# Designing a minibinder against ribosomal protein bS16

The target is bS16, a protein of the small subunit of the bacterial ribosome.

Target sequence: MAVKIRLKRIGRHKHASYRIVVADSRSPRDGRFIQEIGIYQPVQEANTPALVRLDHEAAKKWLKVGAQPTDTVKNIFKKQGLYKEIREEKEEV

The binder is a helical miniprotein of 91 residues.

Starting sequence: SEEEEDELLSPSELQKRIERLAKAIIRRASKNPKNKKILEKAKMVVEIAREIGSMKRPEEYVKSAFRLLLTLLRKMARYLKRVEEEEEENQ

The two are predicted to dock like this:
């Protein structure tokens, strides 16, 4: 059993939006989740930037207890500076 | 089983179990600096449980989250027991 941080699709057709969710790995991908920690809307048109809204504090807490982000979520976390924040917190201890 | 018992509990009963188990883990882990990471994880589980419990969420959502948190704590307790047994064998 593992805790996953993954994308849950909420958009239609090829213009998808996603929730960034914490879920039990045994739960179906489109099923129930424990907590929504963000929104991810990939680039849909060439001149439209991707939208990311992330609850950094929630994400850090779940990572600390061993939640495993998918590769796509890891990339989102990297672009949002989340891992840099975590490194800086460790140096304070 | 412990997981079957958890399904019968209210959210408040589950949260009390989370806090009780986490307190026991923290007490045991504090005895050895090698277990600092487990100590920090157990403290964070309690914080997560309190945040979830303060949200206005459907009861089933809260119970599912708390049951998962209890499972995490039980894994930490089993790991801590293995570490303690290995140190006794290596002395």
């Amino acid at each position: 059993m593992a805790v996953k941080i993954r994308l849950k699709r909420i958009g239609r057709h090829k213009h998808a939006s996603y929730r960034i969710v914490v879920a039990d790995s045994r739960s179906p991908r489109d099923g129930r989740f424990i907590q929504e920690i963000g929104i991810y809307q990939p680039v849909q048109e060439a001149n439209t930037p991707a939208l990311v809204r992330l609850d950094h504090e929630a994400a850090k807490k779940w990572l600390k207890v061993g939640a495993q982000p998918t590769d796509t979520v890891k990339n989102i976390f990297k672009k949002q500076g989340l891992y840099k924040e975590i490194r800086e917190e460790k140096e304070e201890v | 089983s412990e997981e079957e018992e958890d399904e019968l509990l209210s959210p408040s009963e589950l949260q009390k179990r989370i806090e009780r188990l986490a307190k026991a883990i923290i007490r045991r882990a504090s005895k050895n600096p090698k277990n600092k990471k487990i100590l920090e994880k157990a403290k964070m589980v309690v914080e997560i449980a309190r945040e979830i419990g303060s949200m206005k969420r459907p009861e089933e959502y809260v119970k599912s989250a708390f049951r998962l948190l209890l499972t995490l704590l039980r894994k930490m307790a089993r790991y801590l027991k293995r570490v303690e047994e290995e140190e006794e064998e290596n002395q």

The site on the target combines a helical patch (K61, W62, K64 and V65), strand residues (V3, D24, I34 and Q35) and loop residues (M1, R32 and F33). All structures and binding outcomes described here come from computation, and none from experiment.

In the starting design, the binder's third helix covers the helical patch. Its M44, V45 and I48 meet target V65, with M44 and I48 also lying against K61 and I48 reaching W62. Binder E47 and E51 form salt bridges with target K61. From the binder's fourth helix, A65 and L68 rest on target I34, L69 on W62, and L68 and L72 on V3. Binder L68, T71 and K75 gather around target M1, while binder E60 pairs with target R32.

Substitutions are always in the binder. Each variant is made from the best design so far, called the reference, and is compared with it. The starting design is the first reference.

## The rim of the site

Variant 1 combines M55S, Y61W and E89A and is a far poorer predicted binder. In the reference, binder M55 only grazes target Q35, binder Y61 brushes target F33 and I34, and E89 makes no lasting contact. The variant cannot be placed reliably on the target, so there are no new contacts to inspect. Serine removes nonpolar surface and tryptophan demands more room, but such light original contacts do little to explain so large a loss.

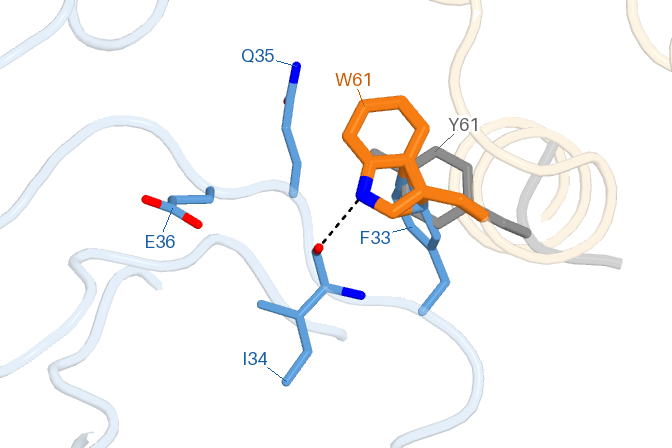
Y61W near target F33, I34, Q35 and E36, with the old side chain in gray, the new one in orange and target residues in blue. Each close-up shows one of several predicted models, with close polar atoms joined by dashes; the description keeps to bonds found in a majority of the models.

With V45I, E60W and T71Y, variant 2 is a poorer predicted binder. All of these enlarge a contacting side chain: V45 sits on target V65, E60 pairs with target R32, and T71 lies against target M1. Tryptophan cannot keep the salt bridge, and the added bulk may crowd the interface. The binding arrangement is again uncertain, and the causes cannot be separated.

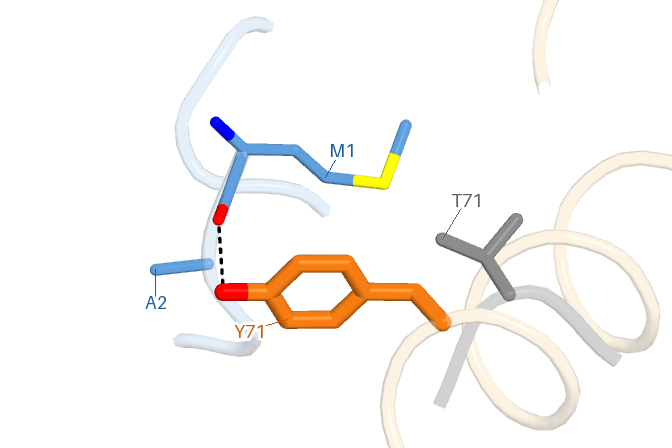
T71Y beside target M1 and A2.

## The helical patch and the connecting loop

Variant 3 carries M44I alone and is a far better predicted binder. Methionine lies against target K61 and V65; isoleucine keeps those contacts and adds K64. Lysine is charged only at its tip, so its hydrocarbon stem makes a good partner for a nonpolar side chain. Isoleucine is branched and less flexible than methionine, and plausibly fills this space more snugly.

The effects spread to the loop between the binder's third and fourth helices, where M55 settles against target Q35 and R57 gains a hydrogen bond to the backbone of target I34. Binder E51 loses its close packing with target K61 but keeps the salt bridge. M44I is carried forward in the new reference.

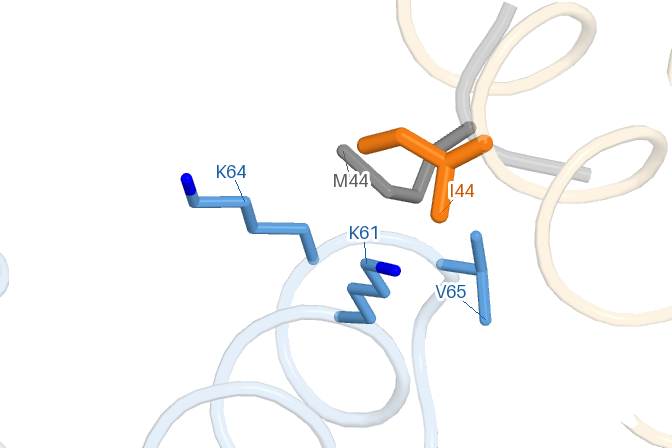
M44I with target K61, K64 and V65.

Pairing I44F with R57N makes variant 4 a far poorer predicted binder, with no dependable placement on the target. A rigid phenyl ring may not fit where isoleucine meets target K61, K64 and V65. Asparagine, much shorter than arginine, may also fall short of the target's I34 backbone. Either change could be responsible.

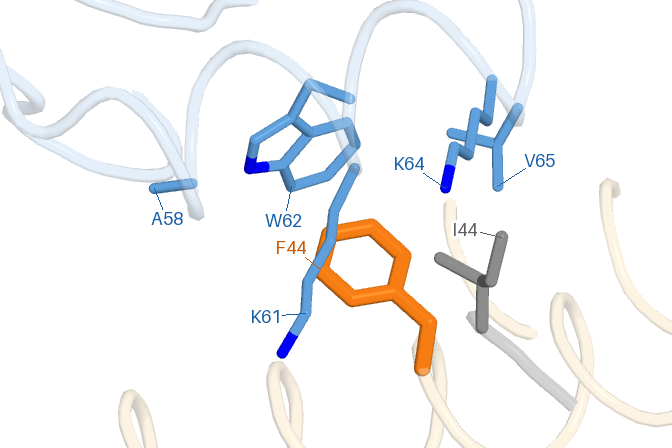
I44F with target A58, K61, W62, K64 and V65.

Variant 5, with R57H and L69F, is also a far poorer predicted binder. Histidine gives up the hydrogen bond to the target's I34 backbone and finds no stable partner. Phenylalanine still touches target W62, as leucine does, but binder M55 comes away from target Q35 and binder L72 from target V3. The larger ring may prop the surfaces apart, although its effect is entangled with the loss of arginine.

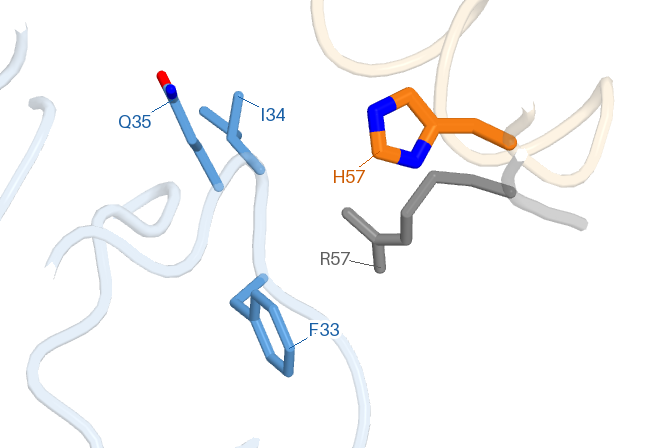
R57H near target F33, I34 and Q35.

E51L by itself leaves variant 6 a far poorer predicted binder. Glutamate forms a salt bridge with target K61, whereas leucine merely skims target Q35. The hydrogen bond from binder R57 to the target's I34 backbone disappears too. Since only one residue changes, this is good evidence that position 51 matters, most likely because it offers a negative charge to the lysine's tip.

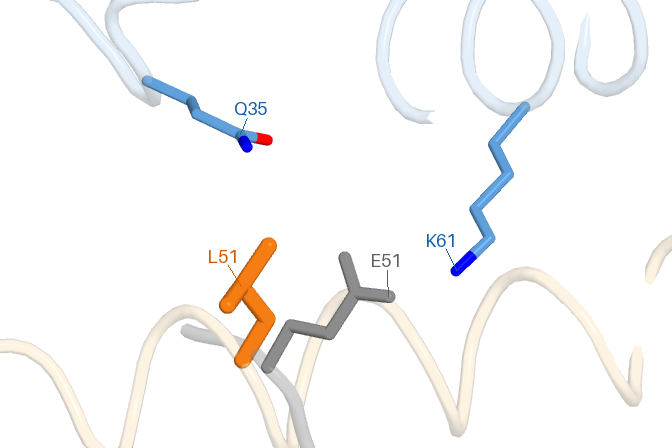
E51L with target Q35 and K61.

Variant 7 brings together K37R, E51D and K75R and is a better predicted binder. Position 37 stays clear of the target with either residue. Aspartate at 51 preserves the salt bridge to target K61 on a shorter side chain, and binder E47 now also nestles against that lysine. K75 has only slight contact with target M1 in the reference, while arginine lies against it and hydrogen-bonds to its backbone.

Arginine's broad, flat end group suits both roles, but no one substitution can be credited with the gain. The improvement comes even though binder R57 loses its hydrogen bond to target I34, so that bond appears dispensable. All three substitutions enter the reference.

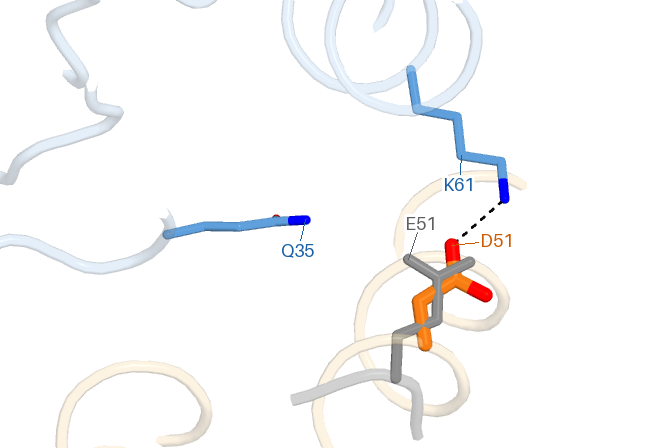
E51D with target Q35 and K61.

## The pocket beside target W62

Variant 8, carrying only I48L, is an about equally good predicted binder. Leucine contacts target K61, W62 and V65 just as isoleucine does. The two are nonpolar isomers, and the pocket seems indifferent to where the chain branches. The reference keeps I48.

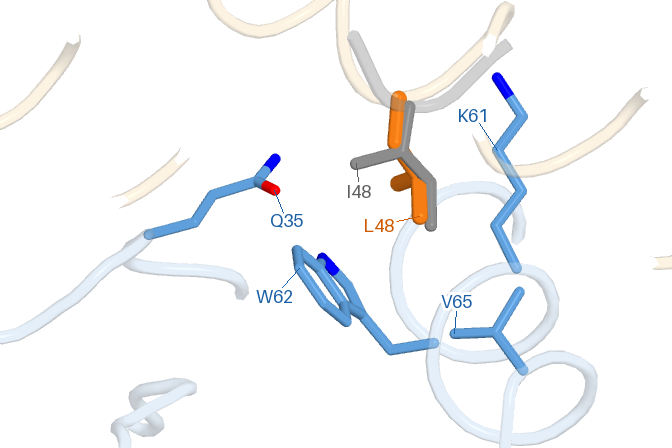
I48L with target Q35, K61, W62 and V65.

E47R and I48E together make variant 9 a far poorer predicted binder, and the model finds no convincing way to dock it. Arginine replaces a salt-bridge partner of target K61 with a like charge. Glutamate puts a charge where isoleucine meets target W62, V65 and the stem of K61. Repulsion and the cost of burying a charge are both reasonable explanations, and moving the acid one position along evidently does not compensate.

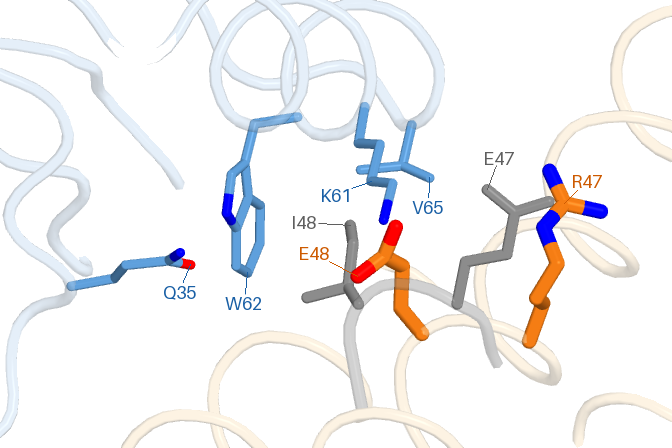
I48E and E47R with target Q35, K61, W62 and V65.

In variant 10, I48Y alone gives a far poorer predicted binder whose position on the target is unresolved. Tyrosine brings a large, flat ring and a polar hydroxyl into the space among target K61, W62 and V65. Taken with the tolerance for leucine, this suggests a pocket sized for a medium aliphatic side chain.

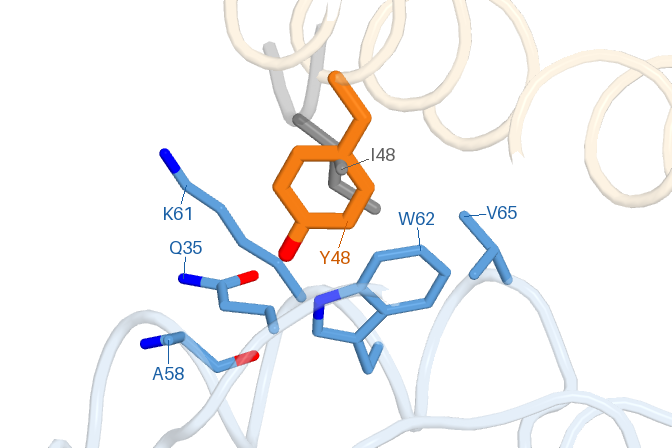
I48Y with target Q35, A58, K61, W62 and V65.

## The strands and the target's N-terminus

Variant 11 introduces I52N, M55Y and R75L and is a far poorer predicted binder. In the reference, I52 lightly touches target I34, Q35 and W62, M55 rests against target Q35, and R75 engages target M1. Asparagine brings polarity to a largely nonpolar spot, tyrosine adds bulk, and leucine has no side-chain donor for the M1 backbone. With no trustworthy model of the complex, these remain possible causes only.

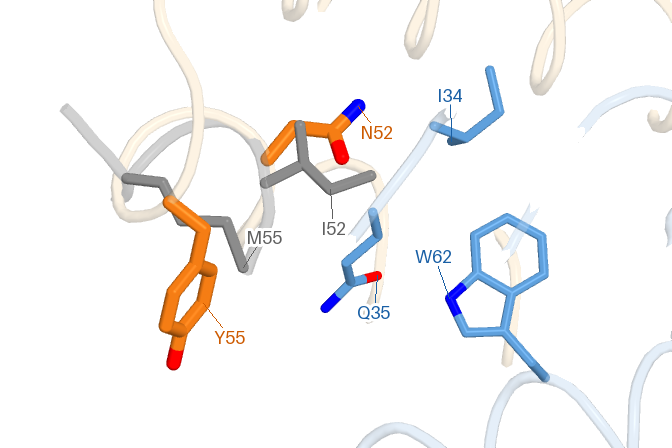
M55Y and I52N near target I34, Q35 and W62, with the variant overlaid on the earlier design's pose.

I44W, Y61F and T71Y yield variant 12, a far poorer predicted binder that also lacks a well-defined placement. Tryptophan is much larger than the isoleucine lying against target K61, K64 and V65. Y61F removes the hydroxyl from a ring that now contacts target F33, and T71Y adds bulk beside target M1. Aromatic residues at 44 and tyrosine at 71 have each appeared twice in poorer variants, which hints at crowding, but always alongside other changes.

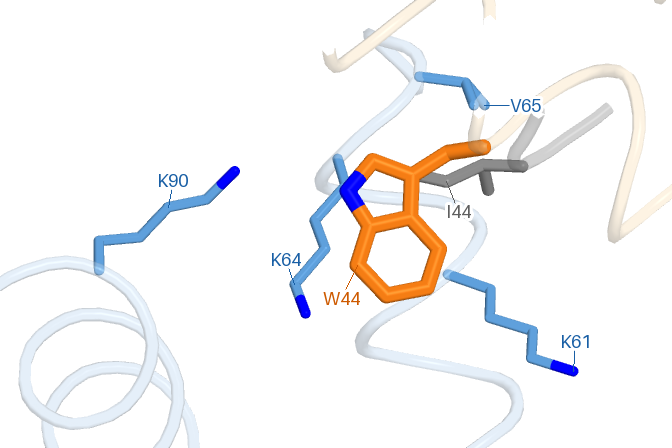
I44W with target K61, K64, V65 and K90.

Variant 13, with A65G and L68V, is a better predicted binder. Both side chains shrink. Glycine retains only a trace of alanine's contact with target I34, and valine keeps leucine's contacts with target M1, D24 and I34 while giving up V3. Meanwhile binder R57 recovers its hydrogen bond to the target's I34 backbone.

Glycine and valine both favor helices less than the residues they replace, so a steadier helix is an unlikely explanation. The smaller pair may instead let the fourth helix sit more comfortably against the target's strands. The two substitutions pass into the reference together.

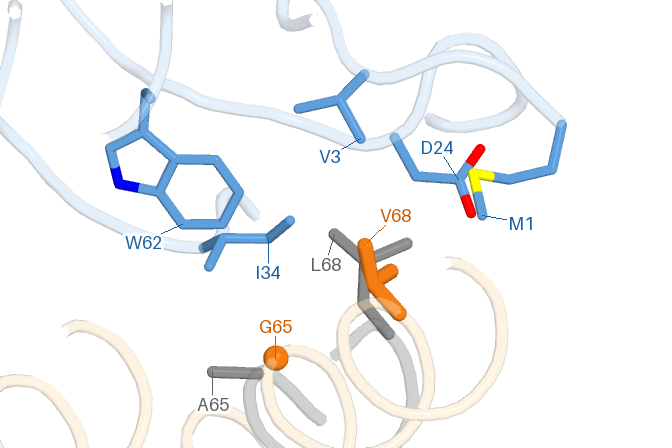
L68V and A65G with target M1, V3, D24, I34 and W62.

## The pocket and its surroundings

Combining I48L with K81A, variant 14 is a predicted binder on a par with the reference. Leucine again keeps the contacts with target K61, W62 and V65, and position 81 lies away from the target before and after. Binder I52 gains contact with target I34 without an evident benefit, and neither substitution is kept.

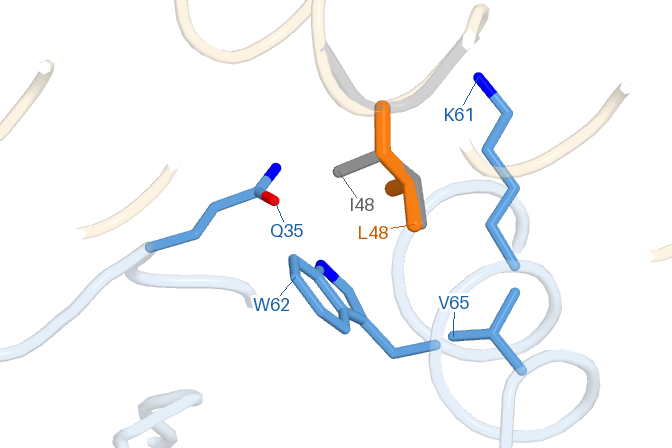
I48L, in variant 14, with target Q35, K61, W62 and V65.

Variant 15 has I48L, G53A and T71V and is neither a better nor a poorer predicted binder. Leucine fills the same pocket, and position 53 remains out of contact. Valine, close to threonine in shape, still lies against target M1, suggesting that the hydroxyl at 71 is unnecessary. Binder R57 loses its bond to the target's I34 backbone with no net penalty. The reference is unchanged.

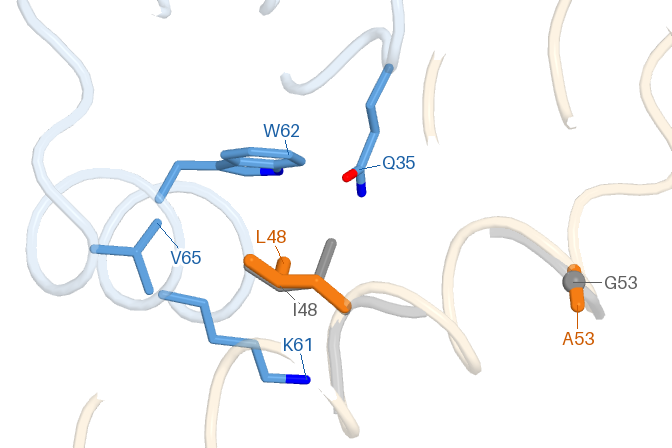
I48L and G53A with target Q35, K61, W62 and V65.

L21M and R50Q leave variant 16 a comparable predicted binder. Position 21 in the second helix and position 50 in the third make no persistent contact with the target, before or after, which fits the lack of effect. Neither change is carried forward.

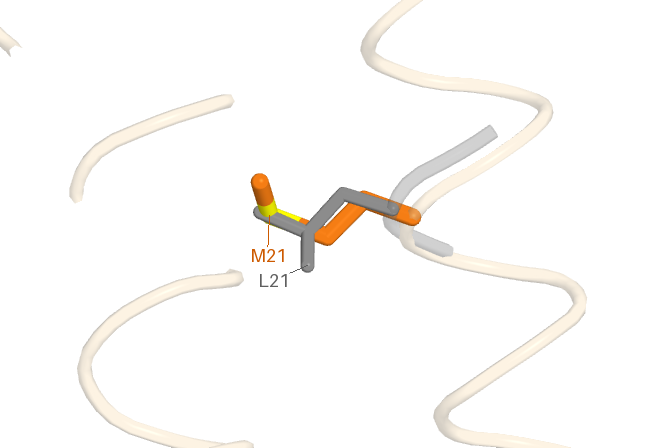
L21M, with no target residue close enough to be drawn.

Variant 17 carries K41E, V45G and R57E and is a far poorer predicted binder. Position 41 only brushes target K64 and V65 with either charge. Glycine at 45 gives up most of valine's contact with target V65. Glutamate at 57 detaches from the target, whereas arginine lies against F33 and hydrogen-bonds to the backbone of F33 and I34; a carboxylate cannot donate such bonds. Binder Y61 gains contact with target F33, but binder L69 leaves target W62. The damage may be shared between the helix and the loop.

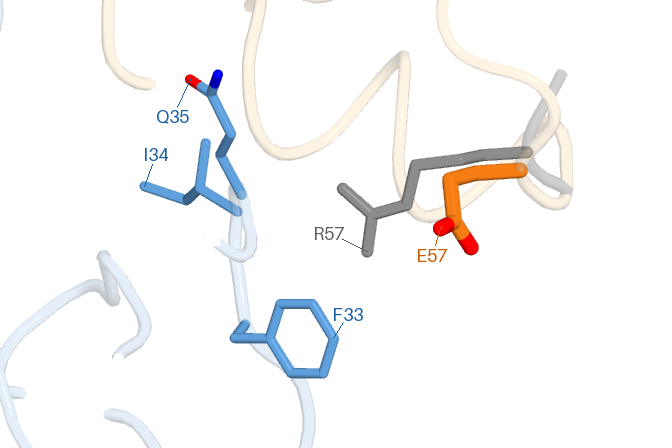
R57E near target F33, I34 and Q35.

## What bS16 wants from a binder

The best design overall is variant 13, which carries K37R, M44I, E51D, A65G, L68V and K75R. It is a far better predicted binder than the starting design, and its interface is modelled with confidence.

Final sequence: SEEEEDELLSPSELQKRIERLAKAIIRRASKNPKNKRILEKAKIVVEIARDIGSMKRPEEYVKSGFRVLLTLLRRMARYLKRVEEEEEENQ

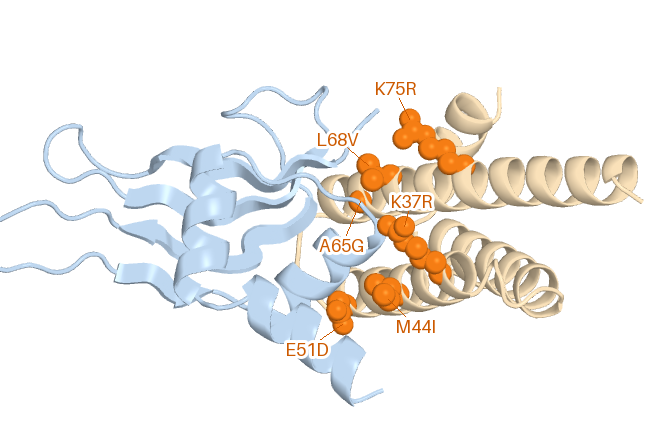
The final complex, with the target in pale blue, the binder in pale orange and side chains that differ from the start as orange spheres.

The predictions favor medium aliphatic side chains over the target's helical patch: isoleucine at binder position 44 and isoleucine or leucine at 48, supported by V45 on target V65 and L69 on target W62. They also favor acids around target K61, with aspartate or glutamate at 51 and, on less direct evidence, glutamate at 47.

Against the target's strands, the models prefer the small binder pair G65 and V68. Target M1 is met by threonine or valine at 71, leucine at 72 and arginine at 75. At the rim, the best design keeps M55 on target Q35, E60 paired with target R32, and R57 along the target's F33 and I34 backbone. That arginine's hydrogen bonding comes and goes, yet every variant replacing it is a far poorer predicted binder, though each has other changes too.

The clearest things to avoid in these predictions are tyrosine at 48 and a nonpolar replacement for the acid at 51. Combined substitutions also argue, less firmly, against aromatic rings at 44, 69 or 71, glycine at 45, a positive charge at 47 and a buried charge at 48.